A binder for this site on the ATP-dependent Clp protease proteolytic subunit from the Parcubacteria group had to cover aromatic and aliphatic side chains on a helical surface while accommodating the charged residues scattered among them.

Target sequence: MTALTSLQESLLERNLIILKGEVRDEMIEYVHECMLRLAARDNPPITIRITSVGGSVWIGLLIHDFLRLYPGKKTGVVVGFAKSMAAIILQACDRRQCTRNSEILVHHINQEEIKMDELMNEKRLKKIKDEMITEQNKLYCILEGRTKKSRRAIIAACKKDREMSAEEALDFGLIDEII

Starting minibinder, 65 residues: MSELEKRKLPSGVPLAMIRKVYRMPLEYVEVLRERSPESYEENLPLIEDIADYIEDSIKKILEAQ

The predicted pose of the binder on its target:
């Protein structure tokens, strides 16, 4: 999809990208198109507004790394909530803000479906486990680098699996500023 | 490739989705190299990590039986 909606084009002219809804292939296509157009305008400072429950770990990691490649300054603004992979995507931004009533959630990766054939095959089950652990460790590394919290503190927060208020997210280091 | 495209990574990502989106970071990297070469050079480790992740993901899917 090379086209942005009329609204998305208007927002991009103001250097604003809105990540709303689930983290899935439509979202990375939107980000990719925006970044290509911004490159043609010399990579200006941008605002990335986030209102999302998360979604695909793989897509979220790619969006995160994609945004890290953007040479201009990125201000991430959580409005309402940033949960799961959306909280990870926020960590790609240079400045991380949220509104006072917003919630932020970090938690452990969930596998939504494991087929019985996979469950009954020890080699395949071990492979699934190892791959999930590898992805989870990538998320831990991102959170360690941005929050400056210990791996132990990050694991505890992910286990708790409870939305943080704006103040809790600030204290934990998931954001820089409440606006 | 219909049967292969229906395969999923343990994280639930379909192979068909991987093919669709794996080109995007590489396409952007070429733009970055052309228009922002200093930023490209500074981010070479990240660029290599992204490429490795994509390549490893595709290889694991193709090697699975």
């Amino acid at each position: 999809m090379t086209a942005l909606t009329s609204l998305q084009e208007s927002l991009l002219e103001r250097n604003l990208i809105i990540l709303k809804g689930e983290v899935r292939d439509e979202m990375i296509e939107y980000v990719h198109e925006c970044m290509l157009r911004l490159a043609a305008r010399d990579n200006p400072p941008i605002t990335i507004r986030i209102t999302s429950v998360g979604g695909s770990v793989w897509i979220g990691l790619l969006i995160h790394d994609f945004l890290r490649l953007y040479p201009g300054k990125k201000t991430g603004v959580v409005v309402g909530f940033a949960k799961s992979m959306a909280a990870i995507i926020l960590q790609a931004c240079d400045r991380r803000q949220c509104t006072r009533n917003s919630e932020i959630l970090v938690h452990h990766i969930n596998q939504e479906e494991i087929k019985m054939d996979e469950l009954m095959n020890e080699k395949r089950l071990k492979k699934i486990k190892d791959e999930m652990i590898t992805e989870q460790n990538k998320l831990y590394c991102i959170l360690e680098g941005r929050t400056k919290k210990s791996r132990r503190a990050i694991i505890a927060a992910c286990k708790k699996d409870r939305e943080m208020s704006a103040e809790e997210a600030l204290d934990f280091g998931l954001i820089d500023e409440i606006i | 490739m219909s049967e292969l495209e229906k395969r999923k990574l343990p994280s639930g990502v379909p192979l068909a989705m991987i093919r669709k989106v794996y080109r995007m970071p590489l396409e952007y990297v070429e733009v970055l190299r052309e228009r922002s070469p200093e930023s490209y050079e500074e981010n070479l480790p990240l660029i290599e990590d992204i490429a490795d992740y994509i390549e490893d993901s595709i290889k694991k899917i193709l090697e699975a039986q």

All structures and binding effects here were model predictions, and experiments might show something different.

Trial 1 combined L32R, L46V and K60R. In the starting design, the first incumbent, L32 lay against target L69 and P71, L46 against target D65, R68 and L69, and K60 against target E131. Carrying these replacements, the binder was predicted to bind far worse. No reliable pose emerged. A charge at a nonpolar contact was a plausible cause, though the shorter V46 could also have contributed.

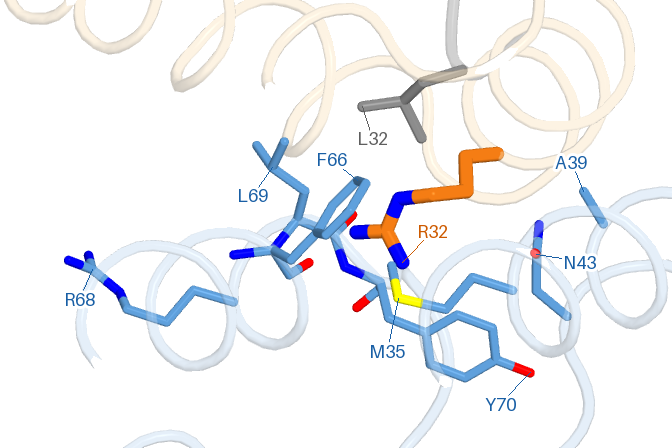
L32R overlaid on the earlier pose, with the old side chain gray, the new one orange and target residues, including M35, F66 and L69, blue. The close-ups each come from a single predicted structure, whose polar contacts are dashed; some don't hold up in repeat predictions, and the text doesn't count them.

Trial 2 paired M24K with Q65M. Binder M24 touched target I28, E29, H32 and F66, while Q65 had no lasting partner. As a result of the pair, predicted affinity was lost. K24 stayed against target H32 and formed a salt bridge with target E33, but gave up the other contacts, and M65 remained free. The ion pair apparently did not repay the lost nonpolar packing.

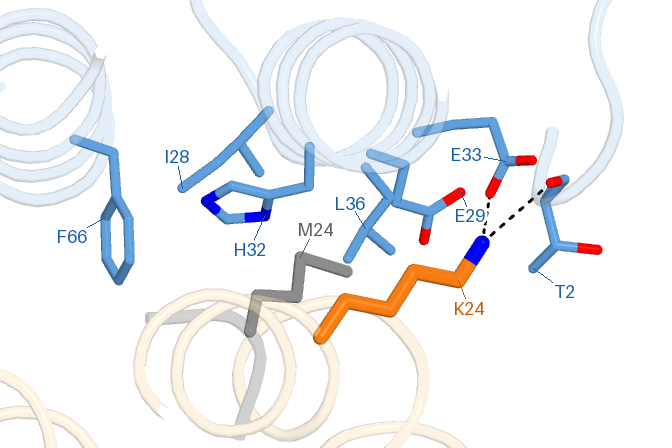
M24K among target I28, E29, H32, E33 and F66.

Trial 3 brought P10L, L32F and I54V. Binder P10 was off the interface, L32 met target L69 and P71, and I54 met target L62. The modelled hold on the target became far looser. The variant could not be placed with confidence, so crowding by the phenylalanine, lost reach at position 54 and an altered loop all remained possible explanations.

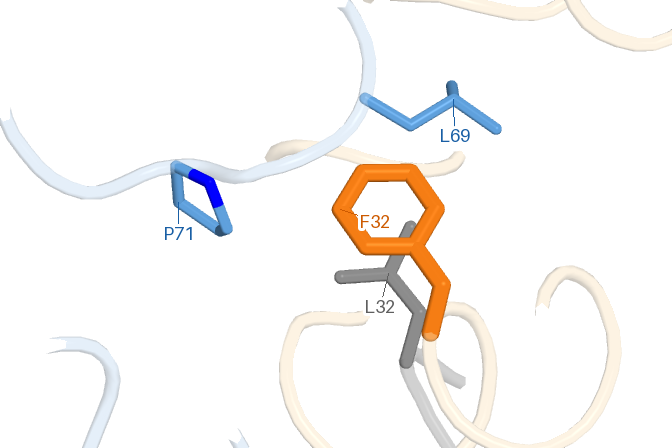
L32F beside target L69 and P71.

Trial 4 tested S11Y, V21D and L46W. Binder S11 had no stable contact, V21 rested on target I28 and W58, and L46 on target D65, R68 and L69. Against the incumbent, the prediction came out far worse, with no dependable pose. Burying an aspartate against hydrophobic residues is costly, and tryptophan may have been too large, but neither effect was isolated.

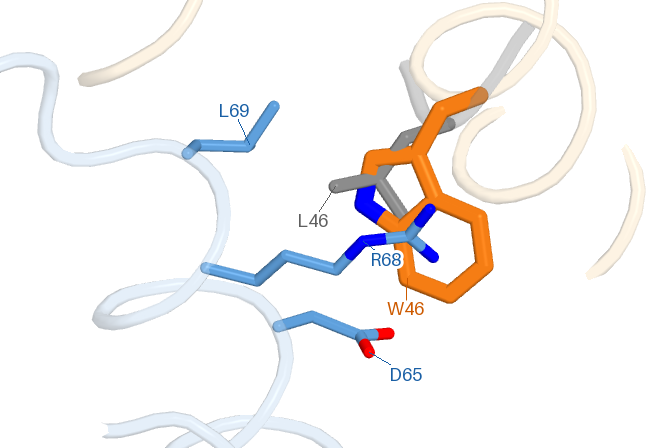
L46W beside target D65, R68 and L69.

Trial 5 introduced K8P, L9N and K20R. The binder's loop residues K8 and L9 held nothing steadily, and K20, in helix 1, formed a salt bridge with target E29. Relative to the incumbent, these replacements made a better predicted binder, and all three were carried forward. In a shifted pose, P8 lay against target W58, N9 hydrogen-bonded to target E118 and the E113 backbone, and R20 paired with both target D25 and E29. Binder E5 also reached target S84, M85 and H107, although V21 left target W58 and Y53 lost its hydrogen bond to target E135. The gain could have come from the newly engaged loop, from arginine's ability to span neighboring carboxylates, or both.

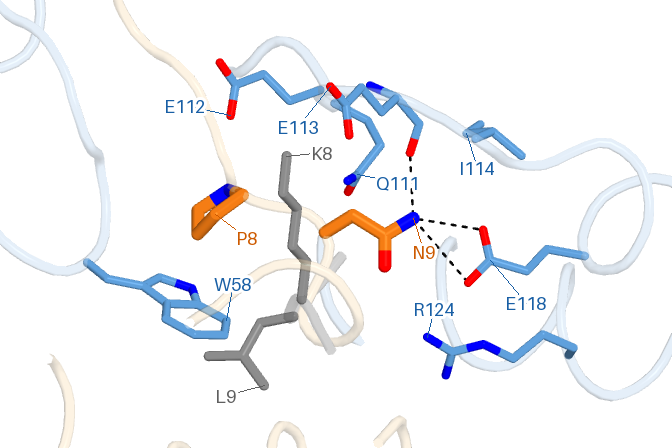
L9N and K8P near target W58, E113 and E118.

Trial 6 made L4T and E5H in that loop. L4 touched target V53, E5 touched target S84, M85, H107 and I109, and their backbones hydrogen-bonded to target G55 and N110, respectively. Predicted affinity stayed about the same, and the incumbent remained. T4 added a hydrogen bond to the target V53 backbone, and H5 extended to target H108 and L139. The backbone pairing survived and perhaps mattered more, since the added contacts brought no clear benefit.

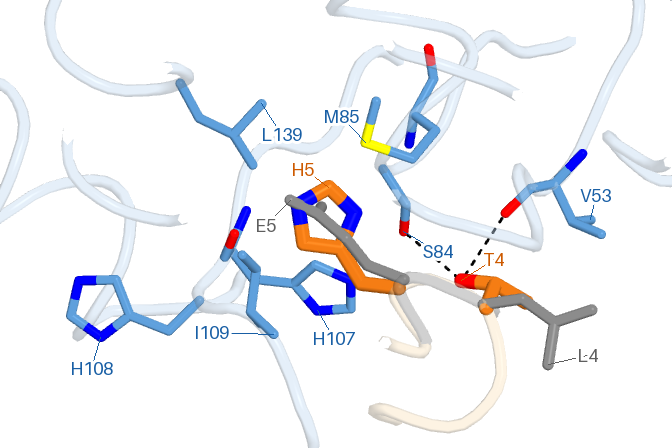
E5H and L4T among target V53, S84, M85, H107 and I109.

Trial 7 combined R7L, M17Q and I61V. Binder R7 made salt bridges with target E131 and E135 and backbone hydrogen bonds with target N110 and E112. M17 grazed target D25 and I59, and I61 leaned on target W58. With these replacements, the binder was expected to bind worse. The pose moved, L7 only brushed target W58, and V61 lost its contact, although Q17 hydrogen-bonded to target D25. Removing the arginine probably released an anchor of the loop.

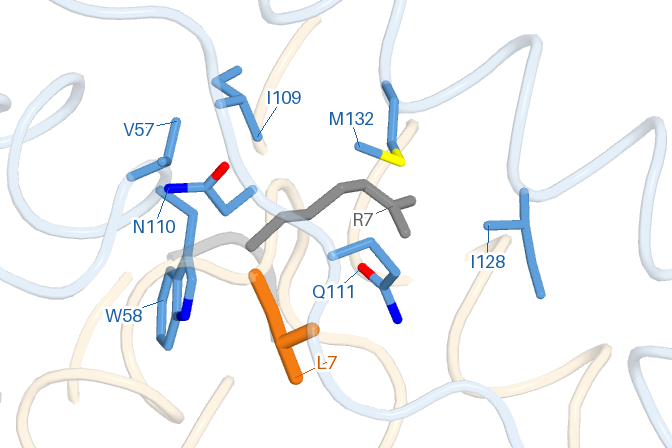
R7L near target W58, N110, Q111 and M132.

Trial 8 tried L4T, E5K and Y28Q. Binder L4 and E5 sat by target V53, S84 and H107, while Y28, in helix 1, covered target M35, F66 and L69. The replacements cost a large amount of predicted affinity. In the altered pose, T4 and K5 were disengaged, and Q28 hydrogen-bonded to target H32 but no longer reached target L69. Because L4T had been tolerated alongside E5H, the charge reversal and the missing aromatic ring were the likelier causes.

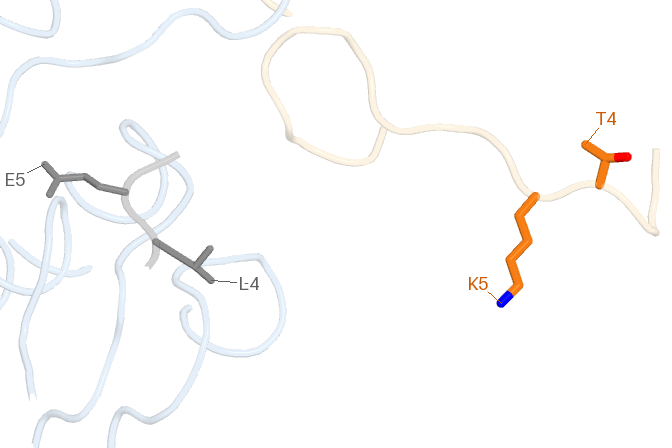
E5K and L4T, with the old binder overlaid on the new pose and no target residue near enough to draw.

Trial 9 paired P10D with Y28E. In the incumbent, P10 rested on target W58, and Y28 on target M35, F66 and L69. The computed grip was far looser, and no trustworthy pose was found. Both replacements put carboxylates at hydrophobic contacts, where shedding water would presumably have gone unrewarded.

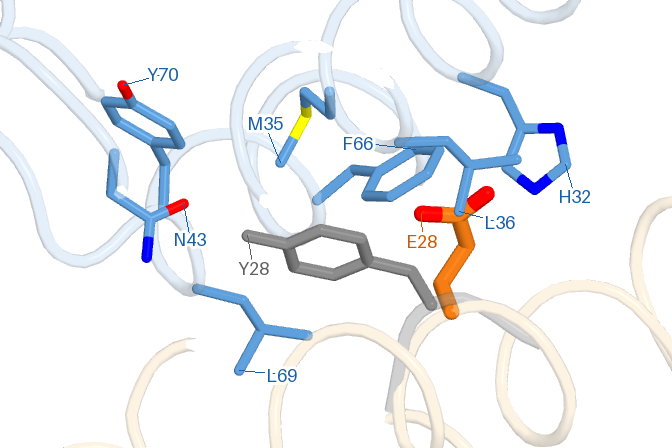
Y28E overlaid on the earlier pose, near target H32, M35, F66 and L69.

Trial 10 made E5D and R7I. Binder E5 lay along target S84, M85, H107 and I109, and R7 paired with target E131 and E135. Compared with the incumbent, predicted binding was worse. The pose changed, neither new residue kept a steady contact, and binder K6 lost its backbone bonds to target G55 and V57. As with R7L, a hydrophobic residue seemed unable to hold the loop against acidic partners, though the shorter D5 may have shared the blame.

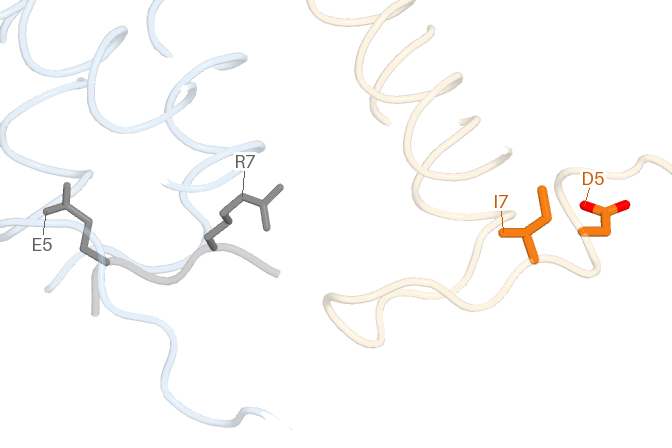
R7I and E5D, with the old binder superimposed on the new pose and no target residue within drawing range.

Trial 11 placed L46I and A64Y in helix 2. L46 contacted target D65, R68 and L69, and A64 just reached target R124. The pair made the design a poorer predicted binder. Y64 settled against target R124, but I46 lost target D65, and the salt bridge from binder K60 to target E135 disappeared. Branching close to the backbone may have suited position 46 badly, which would also fit the variant containing L46V.

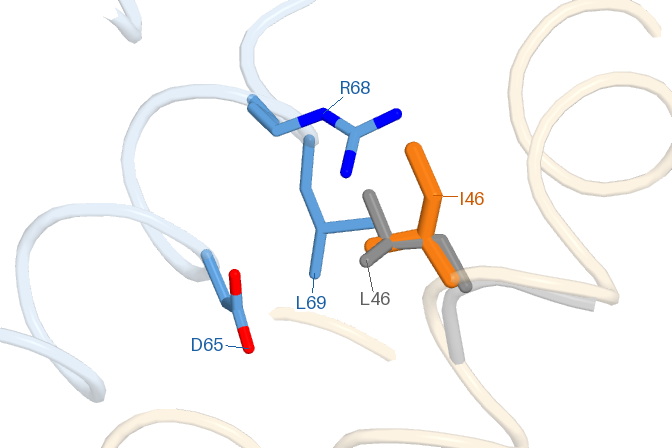
L46I beside target D65, R68 and L69.

Trial 12 tested K6A and Y28R. The binder's K6 backbone paired with target G55 and V57, and Y28 covered target M35, F66 and L69. Predicted affinity went down sharply, leaving no credible pose. Alanine could in principle have kept the backbone bonds, so suspicion fell on trading the aromatic ring for a charge.

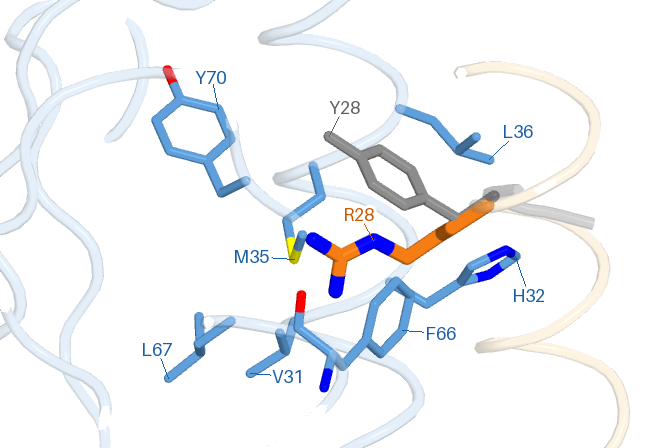
Y28R overlaid on the earlier pose, near target H32, M35, L36 and F66.

Trial 13 combined P25F in helix 1 with S57T in helix 2. P25 only skimmed target L62 and F66, and S57 had no regular partner. Carrying both, the binder was predicted to bind far better and became the incumbent. F25 pressed against target F66 and L69, while T57 both touched and hydrogen-bonded to target W58. The pose shifted, bringing binder V13, I18 and V21 onto that tryptophan as E5 left target S84, M85 and H107. Fuller hydrophobic coverage plausibly outweighed the lost loop contacts, and removing a proline may have helped the helix, but neither replacement was tested alone.

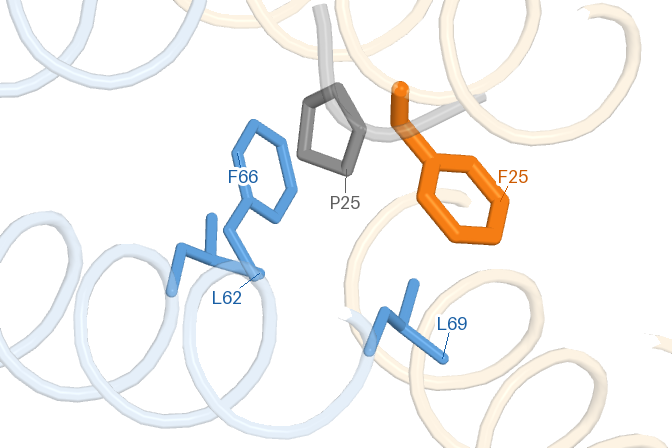
P25F beside target L62, F66 and L69.

Trial 14 made M17V and T57Q. Binder M17 touched target D25, and T57 had its packing and hydrogen bond with target W58. Predicted affinity was essentially neither gained nor lost, so the incumbent stayed. Both new residues kept their partners, although Q57 made no hydrogen bond, suggesting that this bond was dispensable.

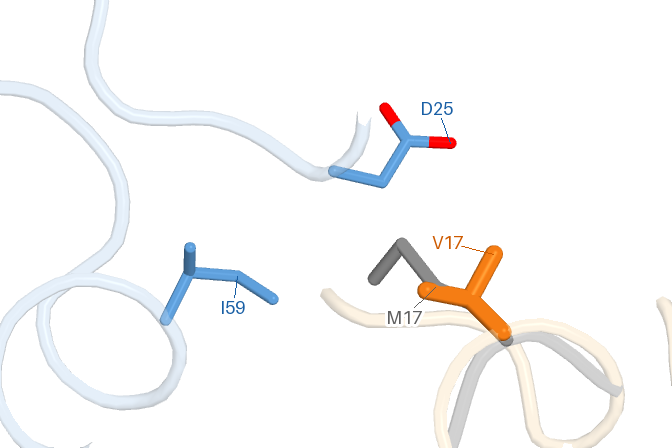
M17V near target D25 and I59.

Trial 15 paired M24L with I50E. Binder M24 lay against target E29 and H32, and I50 against target D65 and L69. The modelled hold became looser. In a shifted pose, L24 kept the methionine's contacts and added target F66, whereas E50 traded target L69 for L62 and sat close to target D65. Repulsion between the two carboxylates was the likeliest reason.

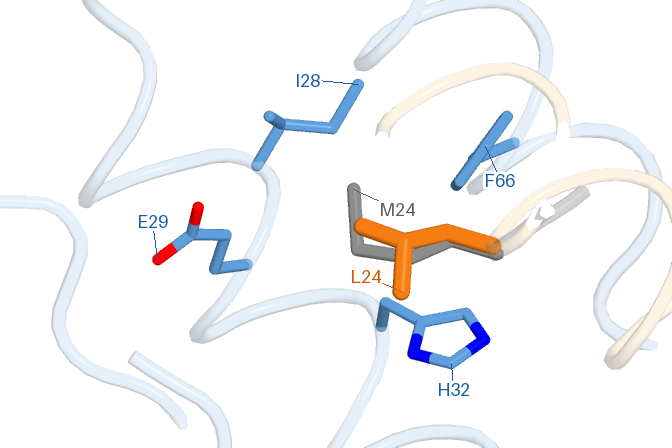
M24L among target I28, E29, H32 and F66.

The best design overall came from trial 13 and carried K8P, L9N, K20R, P25F and S57T. It had a confidently modelled interface and was predicted to bind far better than the start.

Final sequence: MSELEKRPNPSGVPLAMIRRVYRMFLEYVEVLRERSPESYEENLPLIEDIADYIEDTIKKILEAQ

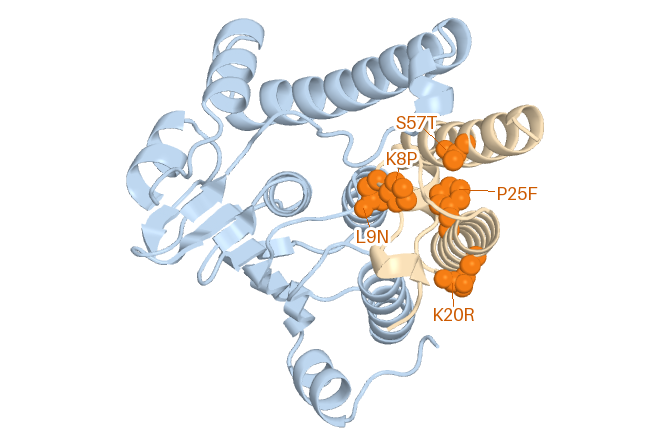
The final complex, with the target pale blue, the binder pale orange and side chains that differ from the start as orange spheres.

The predictions favored a continuous hydrophobic face across both binder helices. Aromatic F25 and Y28, with aliphatic L32, L46, I47 and I50, covered the target patch around M35, F66, L69 and P71, with nonpolar M24 alongside. Binder V13, I18, V21, Y53, I54 and T57 surrounded target W58. Positive charge suited the edges, where binder R20 met target E29 and binder R35 met target D42. Binder positions 17 and 57 tolerated change, and the N-terminal loop contacts that seemed useful in an earlier pose were absent from the final one. With the caveat that replacements always came in groups, the predictions argued against charged or polar side chains at binder positions 21, 24, 28 and 32, reshaping L32 or L46, and an acid at position 50 facing target D65.